# Mutating a nanobody against a Microbacteriaceae peroxiredoxin

The nanobody covered a largely helical surface of a Microbacteriaceae peroxiredoxin, where a nonpolar patch lay among acidic and basic side chains. All structures and binding effects described here were predicted by computation, and none is an experimental finding.

Target sequence: MQARTTPIAPGDTVPRFELTRPDDAPVELRELLDADRTLLYFMRTPTCPVCHAHLRQMERTEVEDVALAERLVVIVPGDAQDTANVAARHPLLSGRIVGSLDAHAAVGLFVRAGLQQSGSFVVDQSGTVLTARTATVPVNAYREAEAIGCLTAAGRGNIPTQ

Starting nanobody: QVQLVESGGGLVQPGGSLRLSCAASRSLSDFYNMGWYRQAPGKERESVASHLNEDHTYYADSVKGRFTISRDNAKNTVYLQMNSLKPEDTAVYYCTTFDRPRYKASWGQGTQVTVSS

Residues are numbered sequentially along each chain, not by an antibody scheme. Each candidate was a mutant of the reference, the best nanobody so far, and was compared with it.

## 1. Position 104

The first candidate had leucine in place of CDR3's Lys104, which formed a salt bridge with target Glu70. Predicted binding was reduced. No reliable pose emerged, but an uncharged side chain probably suited this acidic spot poorly.

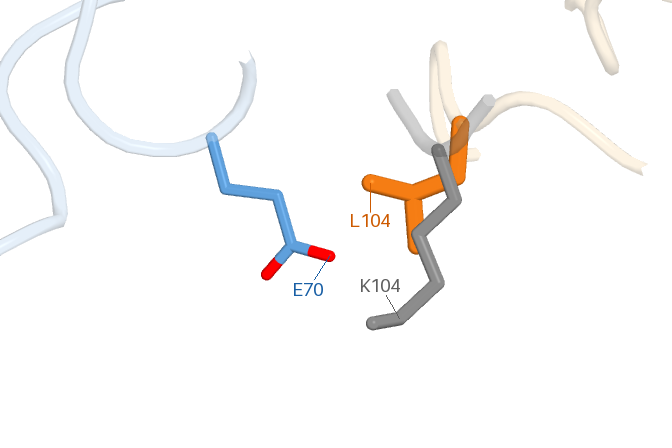
Leucine in place of Lys104 near Glu70, with the old side chain gray, the new one orange and target residues blue. These views use one predicted model apiece and draw its polar contacts as dashes; the discussion ignores those that don't recur across predictions.

## 2. Positions 32 and 103

Next came asparagine in place of Tyr32 (CDR1) and arginine in place of Tyr103 (CDR3). Both tyrosines hydrogen-bonded to target Arg21 and lay against Gly95.

Predicted binding improved, making this the reference. Asn32 only grazed target Ser94, while Arg103 met target Val66, bonded backbone to backbone with Ala67 and formed a salt bridge with Glu70. The charge pairing may have helped, though neither mutation was tested alone.

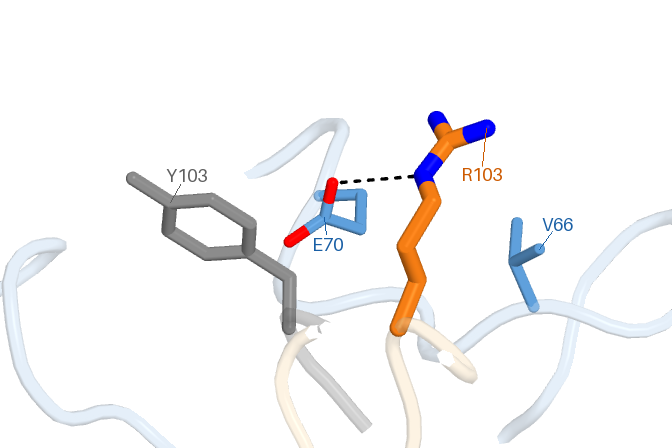
Arginine in place of Tyr103 near target Val66 and Glu70, with the old binder overlaid on the new pose.

## 3. Positions 33 and 104

This candidate carried serine in place of Asn33 (CDR1) and histidine in place of Lys104. Asn33 hydrogen-bonded to target Ser94 and the Pro91 backbone, and Lys104 now paired with target Glu62 and Asp65.

The result was reduced predicted binding. The pose shifted and Ser33 kept both bonds, but the mostly neutral His104 merely touched target Glu70, pointing to the lost salt bridges as a possible cause.

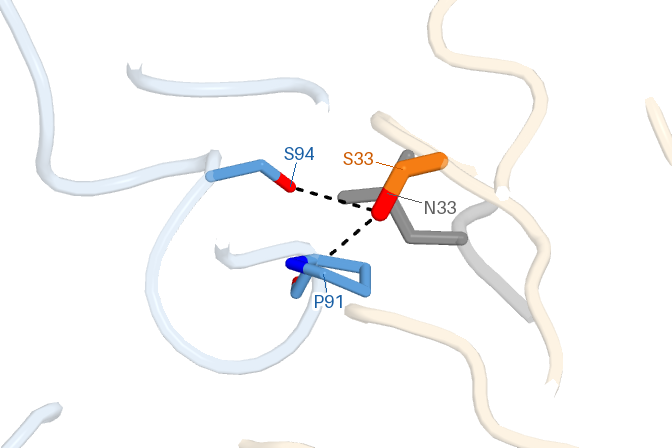
Serine in place of Asn33, beside target Pro91 and Ser94.

## 4. Positions 50 and 58

CDR2 received glycine in place of Ser50 and lysine in place of Tyr58. Ser50 hydrogen-bonded to the target's Ala88 backbone, and Tyr58 rested on Ala88 and Arg89.

Predicted binding was sharply reduced. Gly50 made little contact, while Lys58 kept the tyrosine's neighbours. Its positive charge may have been unwelcome beside target Arg89.

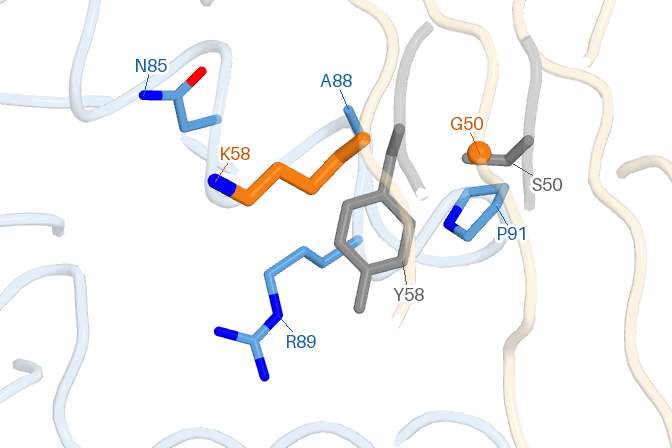
Glycine in place of Ser50 and lysine in place of Tyr58, near target Ala88, Arg89 and Pro91.

## 5. Position 57

With isoleucine in place of Thr57, a CDR2 residue without lasting target contact, predicted binding was essentially unchanged. Isoleucine found no partner either, so the reference stayed.

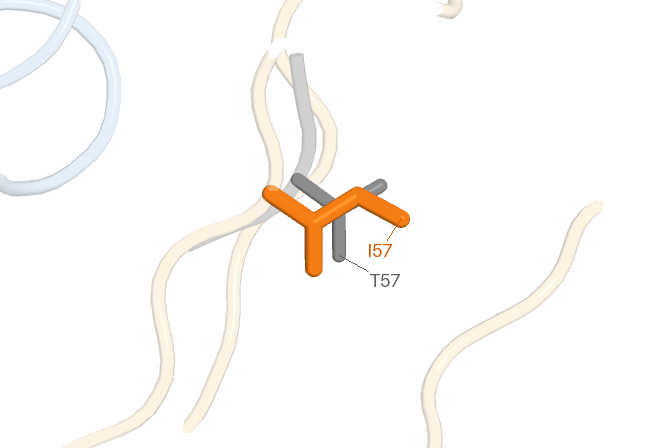
Isoleucine in place of Thr57, with no target residue close enough to draw.

## 6. Position 103

Phenylalanine in place of Arg103 altered the residue that met target Val66, Ala67 and Glu70. Predicted binding was greatly reduced, and the complex could not be modelled with confidence. A neutral ring cannot form a salt bridge, which plausibly contributed.

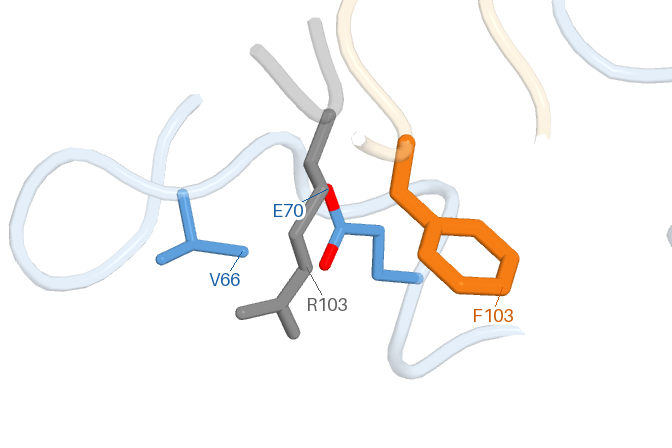
Phenylalanine in place of Arg103, near target Val66 and Glu70.

## 7. Positions 58 and 96

This candidate combined leucine in place of Tyr58, beside target Ala88 and Arg89, with asparagine in place of CDR3's Thr96, which rested on target Leu92.

A large reduction in predicted binding followed, with no dependable pose. A polar amide may fit poorly against leucine, but the two effects could not be separated.

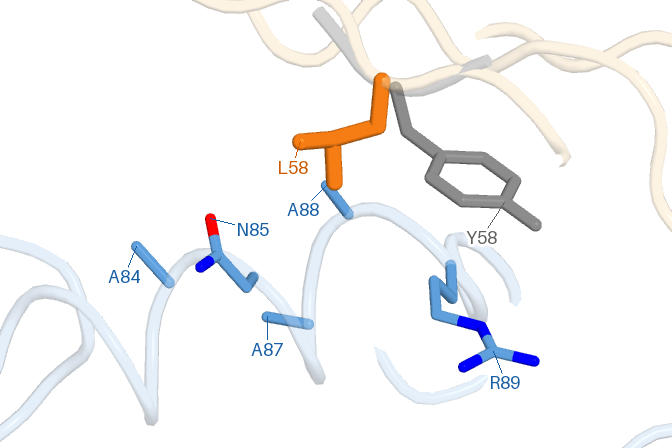
Leucine in place of Tyr58, overlaid on the earlier pose near target Ala88 and Arg89.

## 8. Positions 98 and 103

CDR3 took methionine in place of Phe98, then touching target Ala67, and tryptophan in place of Arg103, the partner of target Glu70.

Predicted binding was much reduced. In a shifted pose, Met98 met target Leu92 and Trp103 lay against target Leu32, Gly95 and Arg96. Again, an aromatic ring seemed a poor substitute for the charge at 103.

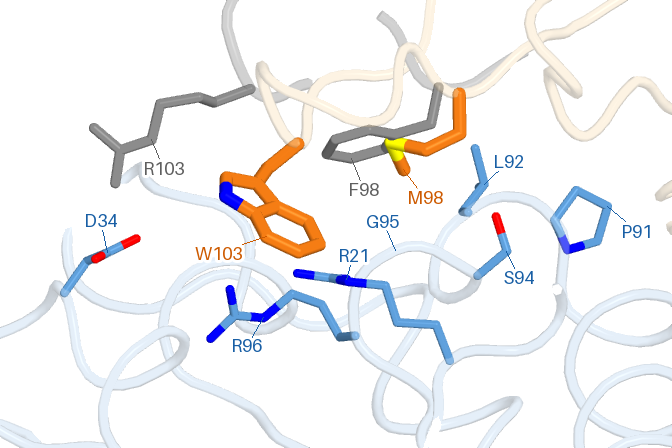
Tryptophan in place of Arg103 and methionine in place of Phe98 near target Leu92, Gly95 and Arg96, with the old binder overlaid on the new pose.

## 9. Positions 96 and 104

Here the mutations were serine in place of Thr96, against target Leu92, and arginine in place of Lys104, which bridged target Glu62 and Asp65.

They reduced predicted binding. Ser96, lacking threonine's methyl group, scarcely reached Leu92. Arg104 kept the Glu62 salt bridge but bonded to the backbone of Asp65 instead of pairing with its charge. Either loss could have mattered.

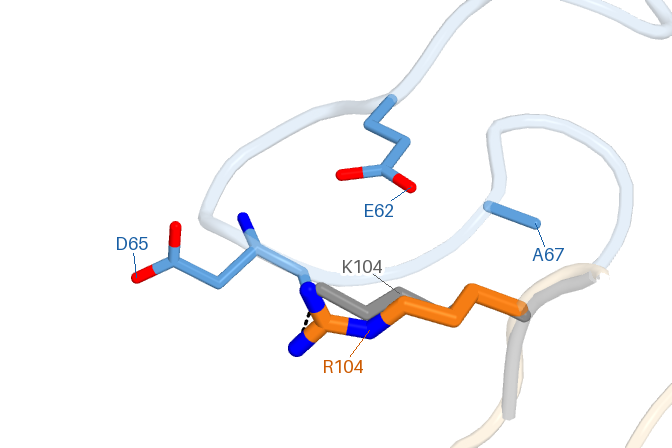
Arginine in place of Lys104, near target Glu62, Asp65 and Ala67.

## 10. Positions 33 and 50

Serine in place of Asn33 was now paired with glycine in place of Ser50. Both old residues touched target Pro91, with Asn33 also bonding to Ser94 and Ser50 to the Ala88 backbone.

Predicted binding improved greatly, and this became the reference. Ser33 hydrogen-bonded to target Ser94 and the Ala87 backbone, while Gly50 made little contact. The binder's Phe98 gained a backbone hydrogen bond with target Pro91 and packing against Leu92 and Gly95.

Smaller residues may have let the nanobody settle more closely around Pro91. Both mutations had appeared in unsuccessful pairs, showing why a pair's outcome cannot be assigned to each member.

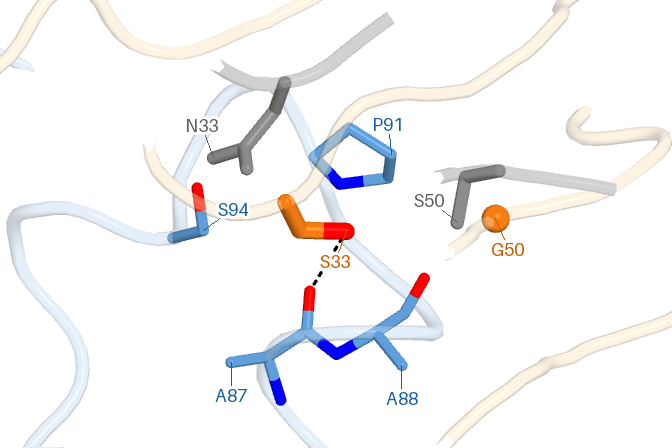
Serine in place of Asn33 and glycine in place of Ser50, near target Ala87, Ala88, Pro91 and Ser94.

## 11. Positions 56 and 98

This candidate had aspartate in place of CDR2's His56 and methionine in place of Phe98. His56 bonded to target Gln81 and touched Ala84, while Phe98 contacted target Ala69, Pro91, Leu92, Gly95 and Arg96.

Predicted binding was strongly reduced. Asp56 preserved the histidine's contacts, but Met98 reached only target Ala67 and Leu92, without the backbone bond. The broad ring probably filled this site better than a flexible chain.

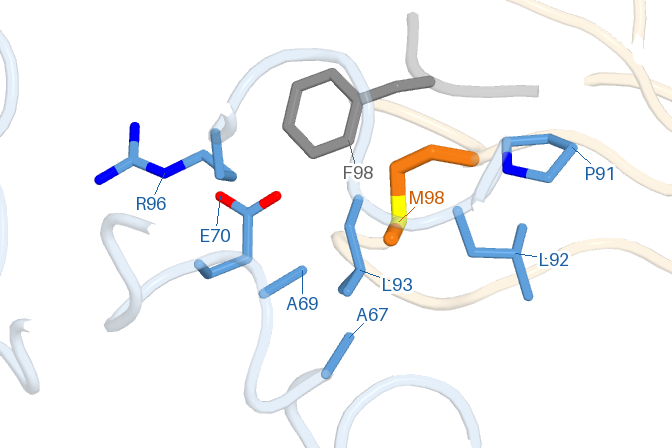
Methionine in place of Phe98, near target Ala67, Ala69, Pro91, Leu92 and Arg96.

## 12. Position 105

Proline in place of CDR3's Ala105, which touched target Leu92, improved predicted binding and gave a new reference. Pro105 kept that contact and added target Ala67 and Ala69. Its compact ring probably filled nonpolar space and may have stiffened the loop. The gain came despite the loss of salt bridges from binder Glu44 to target Arg60 and binder Lys104 to target Glu70.

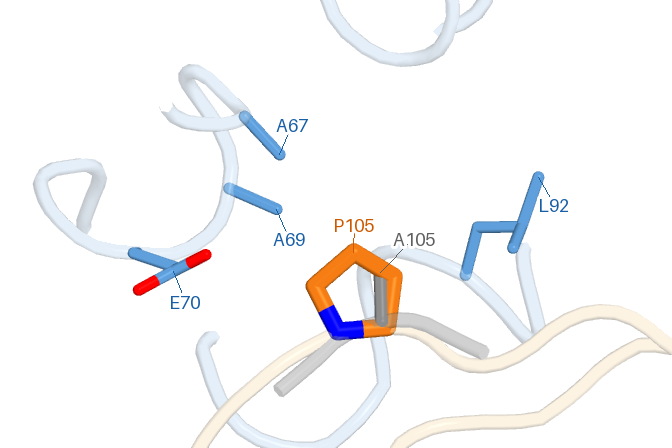
Proline in place of Ala105, near target Ala67, Ala69, Glu70 and Leu92.

## 13. Positions 33 and 52

Next were arginine in place of Ser33, which contacted target Ala87, Pro91 and Ser94, and tyrosine in place of CDR2's Leu52, which lay on target Ala84 and Ala88.

Predicted binding was heavily reduced. Arg33 paired with target Glu70 and Tyr52 bonded to the Ala88 backbone, but the pose shifted and binder Phe98 lost its bond to target Pro91. The added bulk probably displaced the nanobody.

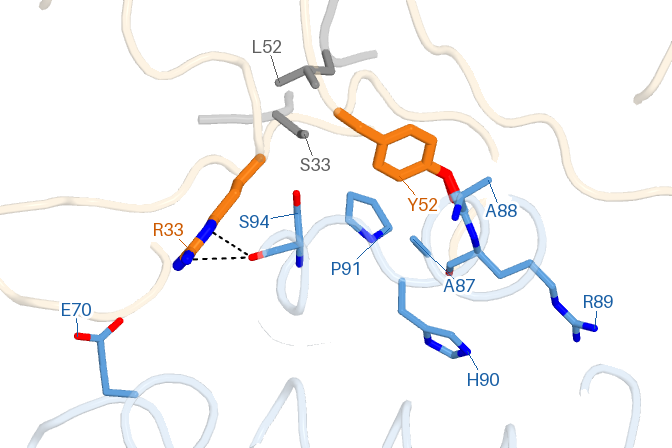
Arginine in place of Ser33 and tyrosine in place of Leu52 near target Glu70, Ala88 and Ser94, with the old binder overlaid on the new pose.

## 14. Position 58

Aspartate in place of Tyr58, now touching only target Arg89, left predicted binding about unchanged and was not kept. Asp58 touched Arg89 without forming a salt bridge, and new framework bonds to target Arg56 and Arg60 brought no clear benefit.

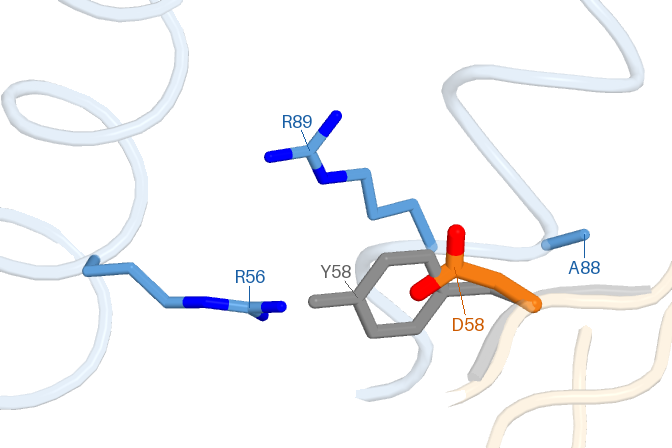
Aspartate in place of Tyr58, near target Arg56, Ala88 and Arg89.

## 15. Positions 58 and 105

This candidate joined glutamate in place of Tyr58, beside target Arg89, with phenylalanine in place of Pro105, nestled against target Ala67, Ala69 and Leu92.

Predicted binding was severely reduced, and no trustworthy pose was found. Since aspartate had been tolerated at 58, crowding by Phe105 seemed the likelier cause.

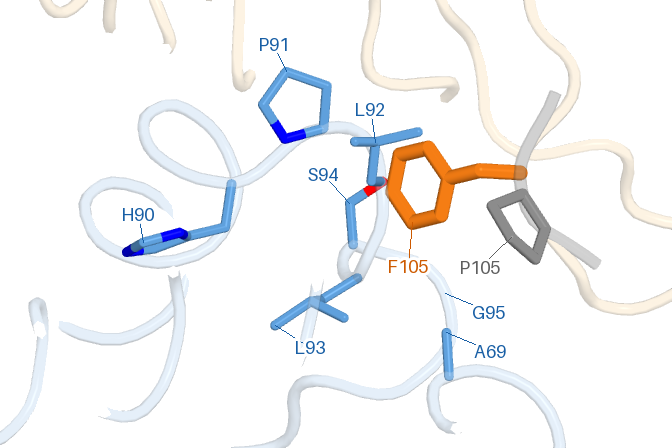
Phenylalanine in place of Pro105, overlaid on the earlier pose near target Ala69, Pro91 and Leu92.

## 16. Positions 33 and 96

Arginine in place of Ser33, which bonded to target Ala87 and Ser94, came with serine in place of Thr96, against target Leu92.

Predicted binding was far weaker. Ser96 still touched Leu92, but Arg33 made neither hydrogen bond, the pose moved, and binder Phe98 lost its bond to target Pro91. This echo of candidate 13 suggested that arginine was too large at 33.

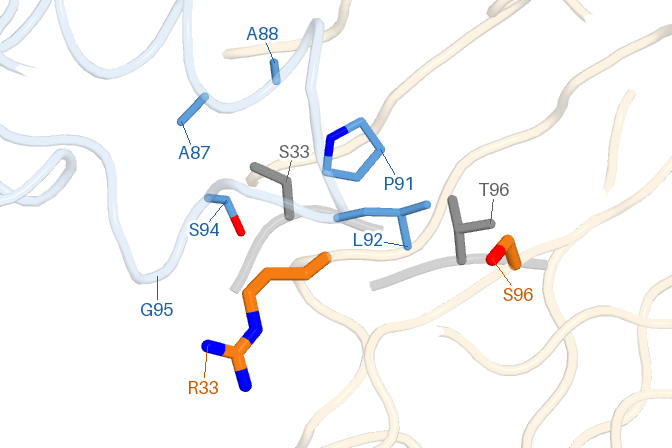
Arginine in place of Ser33 and serine in place of Thr96, near target Ala87, Pro91, Leu92 and Ser94.

## 17. Position 58

With phenylalanine in place of Tyr58, the neighbour of target Arg89, predicted binding was practically unchanged and the reference stood. Phe58 kept that contact, suggesting that the hydroxyl contributed little.

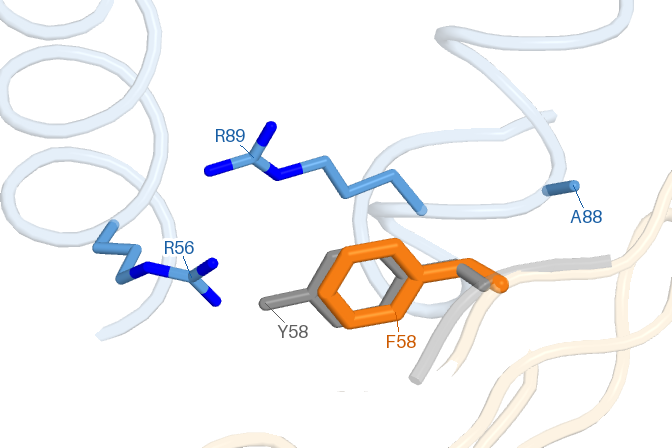
Phenylalanine in place of Tyr58, near target Arg56, Ala88 and Arg89.

## The resulting nanobody

Candidate 12 was best overall, carrying Asn32, Ser33, Gly50, Arg103 and Pro105. Its interface was modelled confidently, and its predicted binding was greatly improved over the start.

Final nanobody: QVQLVESGGGLVQPGGSLRLSCAASRSLSDFNSMGWYRQAPGKERESVAGHLNEDHTYYADSVKGRFTISRDNAKNTVYLQMNSLKPEDTAVYYCTTFDRPRRKPSWGQGTQVTVSS

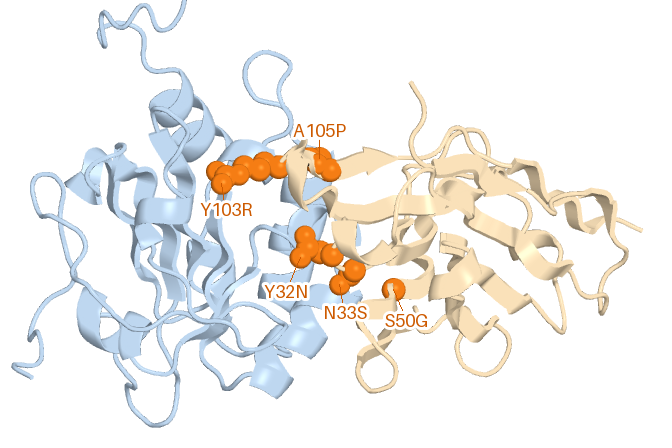
The final complex, with the target pale blue, the binder pale orange and side chains that differ from the start as orange spheres.

## What the predictions favored

The predictions favored close packing around target Pro91 and Leu92. The binder's Tyr37, Thr96, Pro105 and Trp107 surrounded Leu92, while Phe98 bonded to the Pro91 backbone and lay along Leu93, Gly95 and Arg96. An aromatic ring appeared to suit 98, compact proline 105, and the small serine and glycine pair 33 and 50.

Near the target's acidic residues, arginine was preferred at 103 and lysine at 104. Their partners varied, with Arg103 finally pairing with target Asp34 and Lys104 resting against Glu70. Binder positions 57 and 58 tolerated the single mutations tried but gained nothing.

The predictions argued against aromatic replacements for Arg103 and leucine at 104. On the weaker evidence of paired mutations, they also disfavored bulk at 33 or 105, methionine at 98, lysine at 58 and replacing Thr96.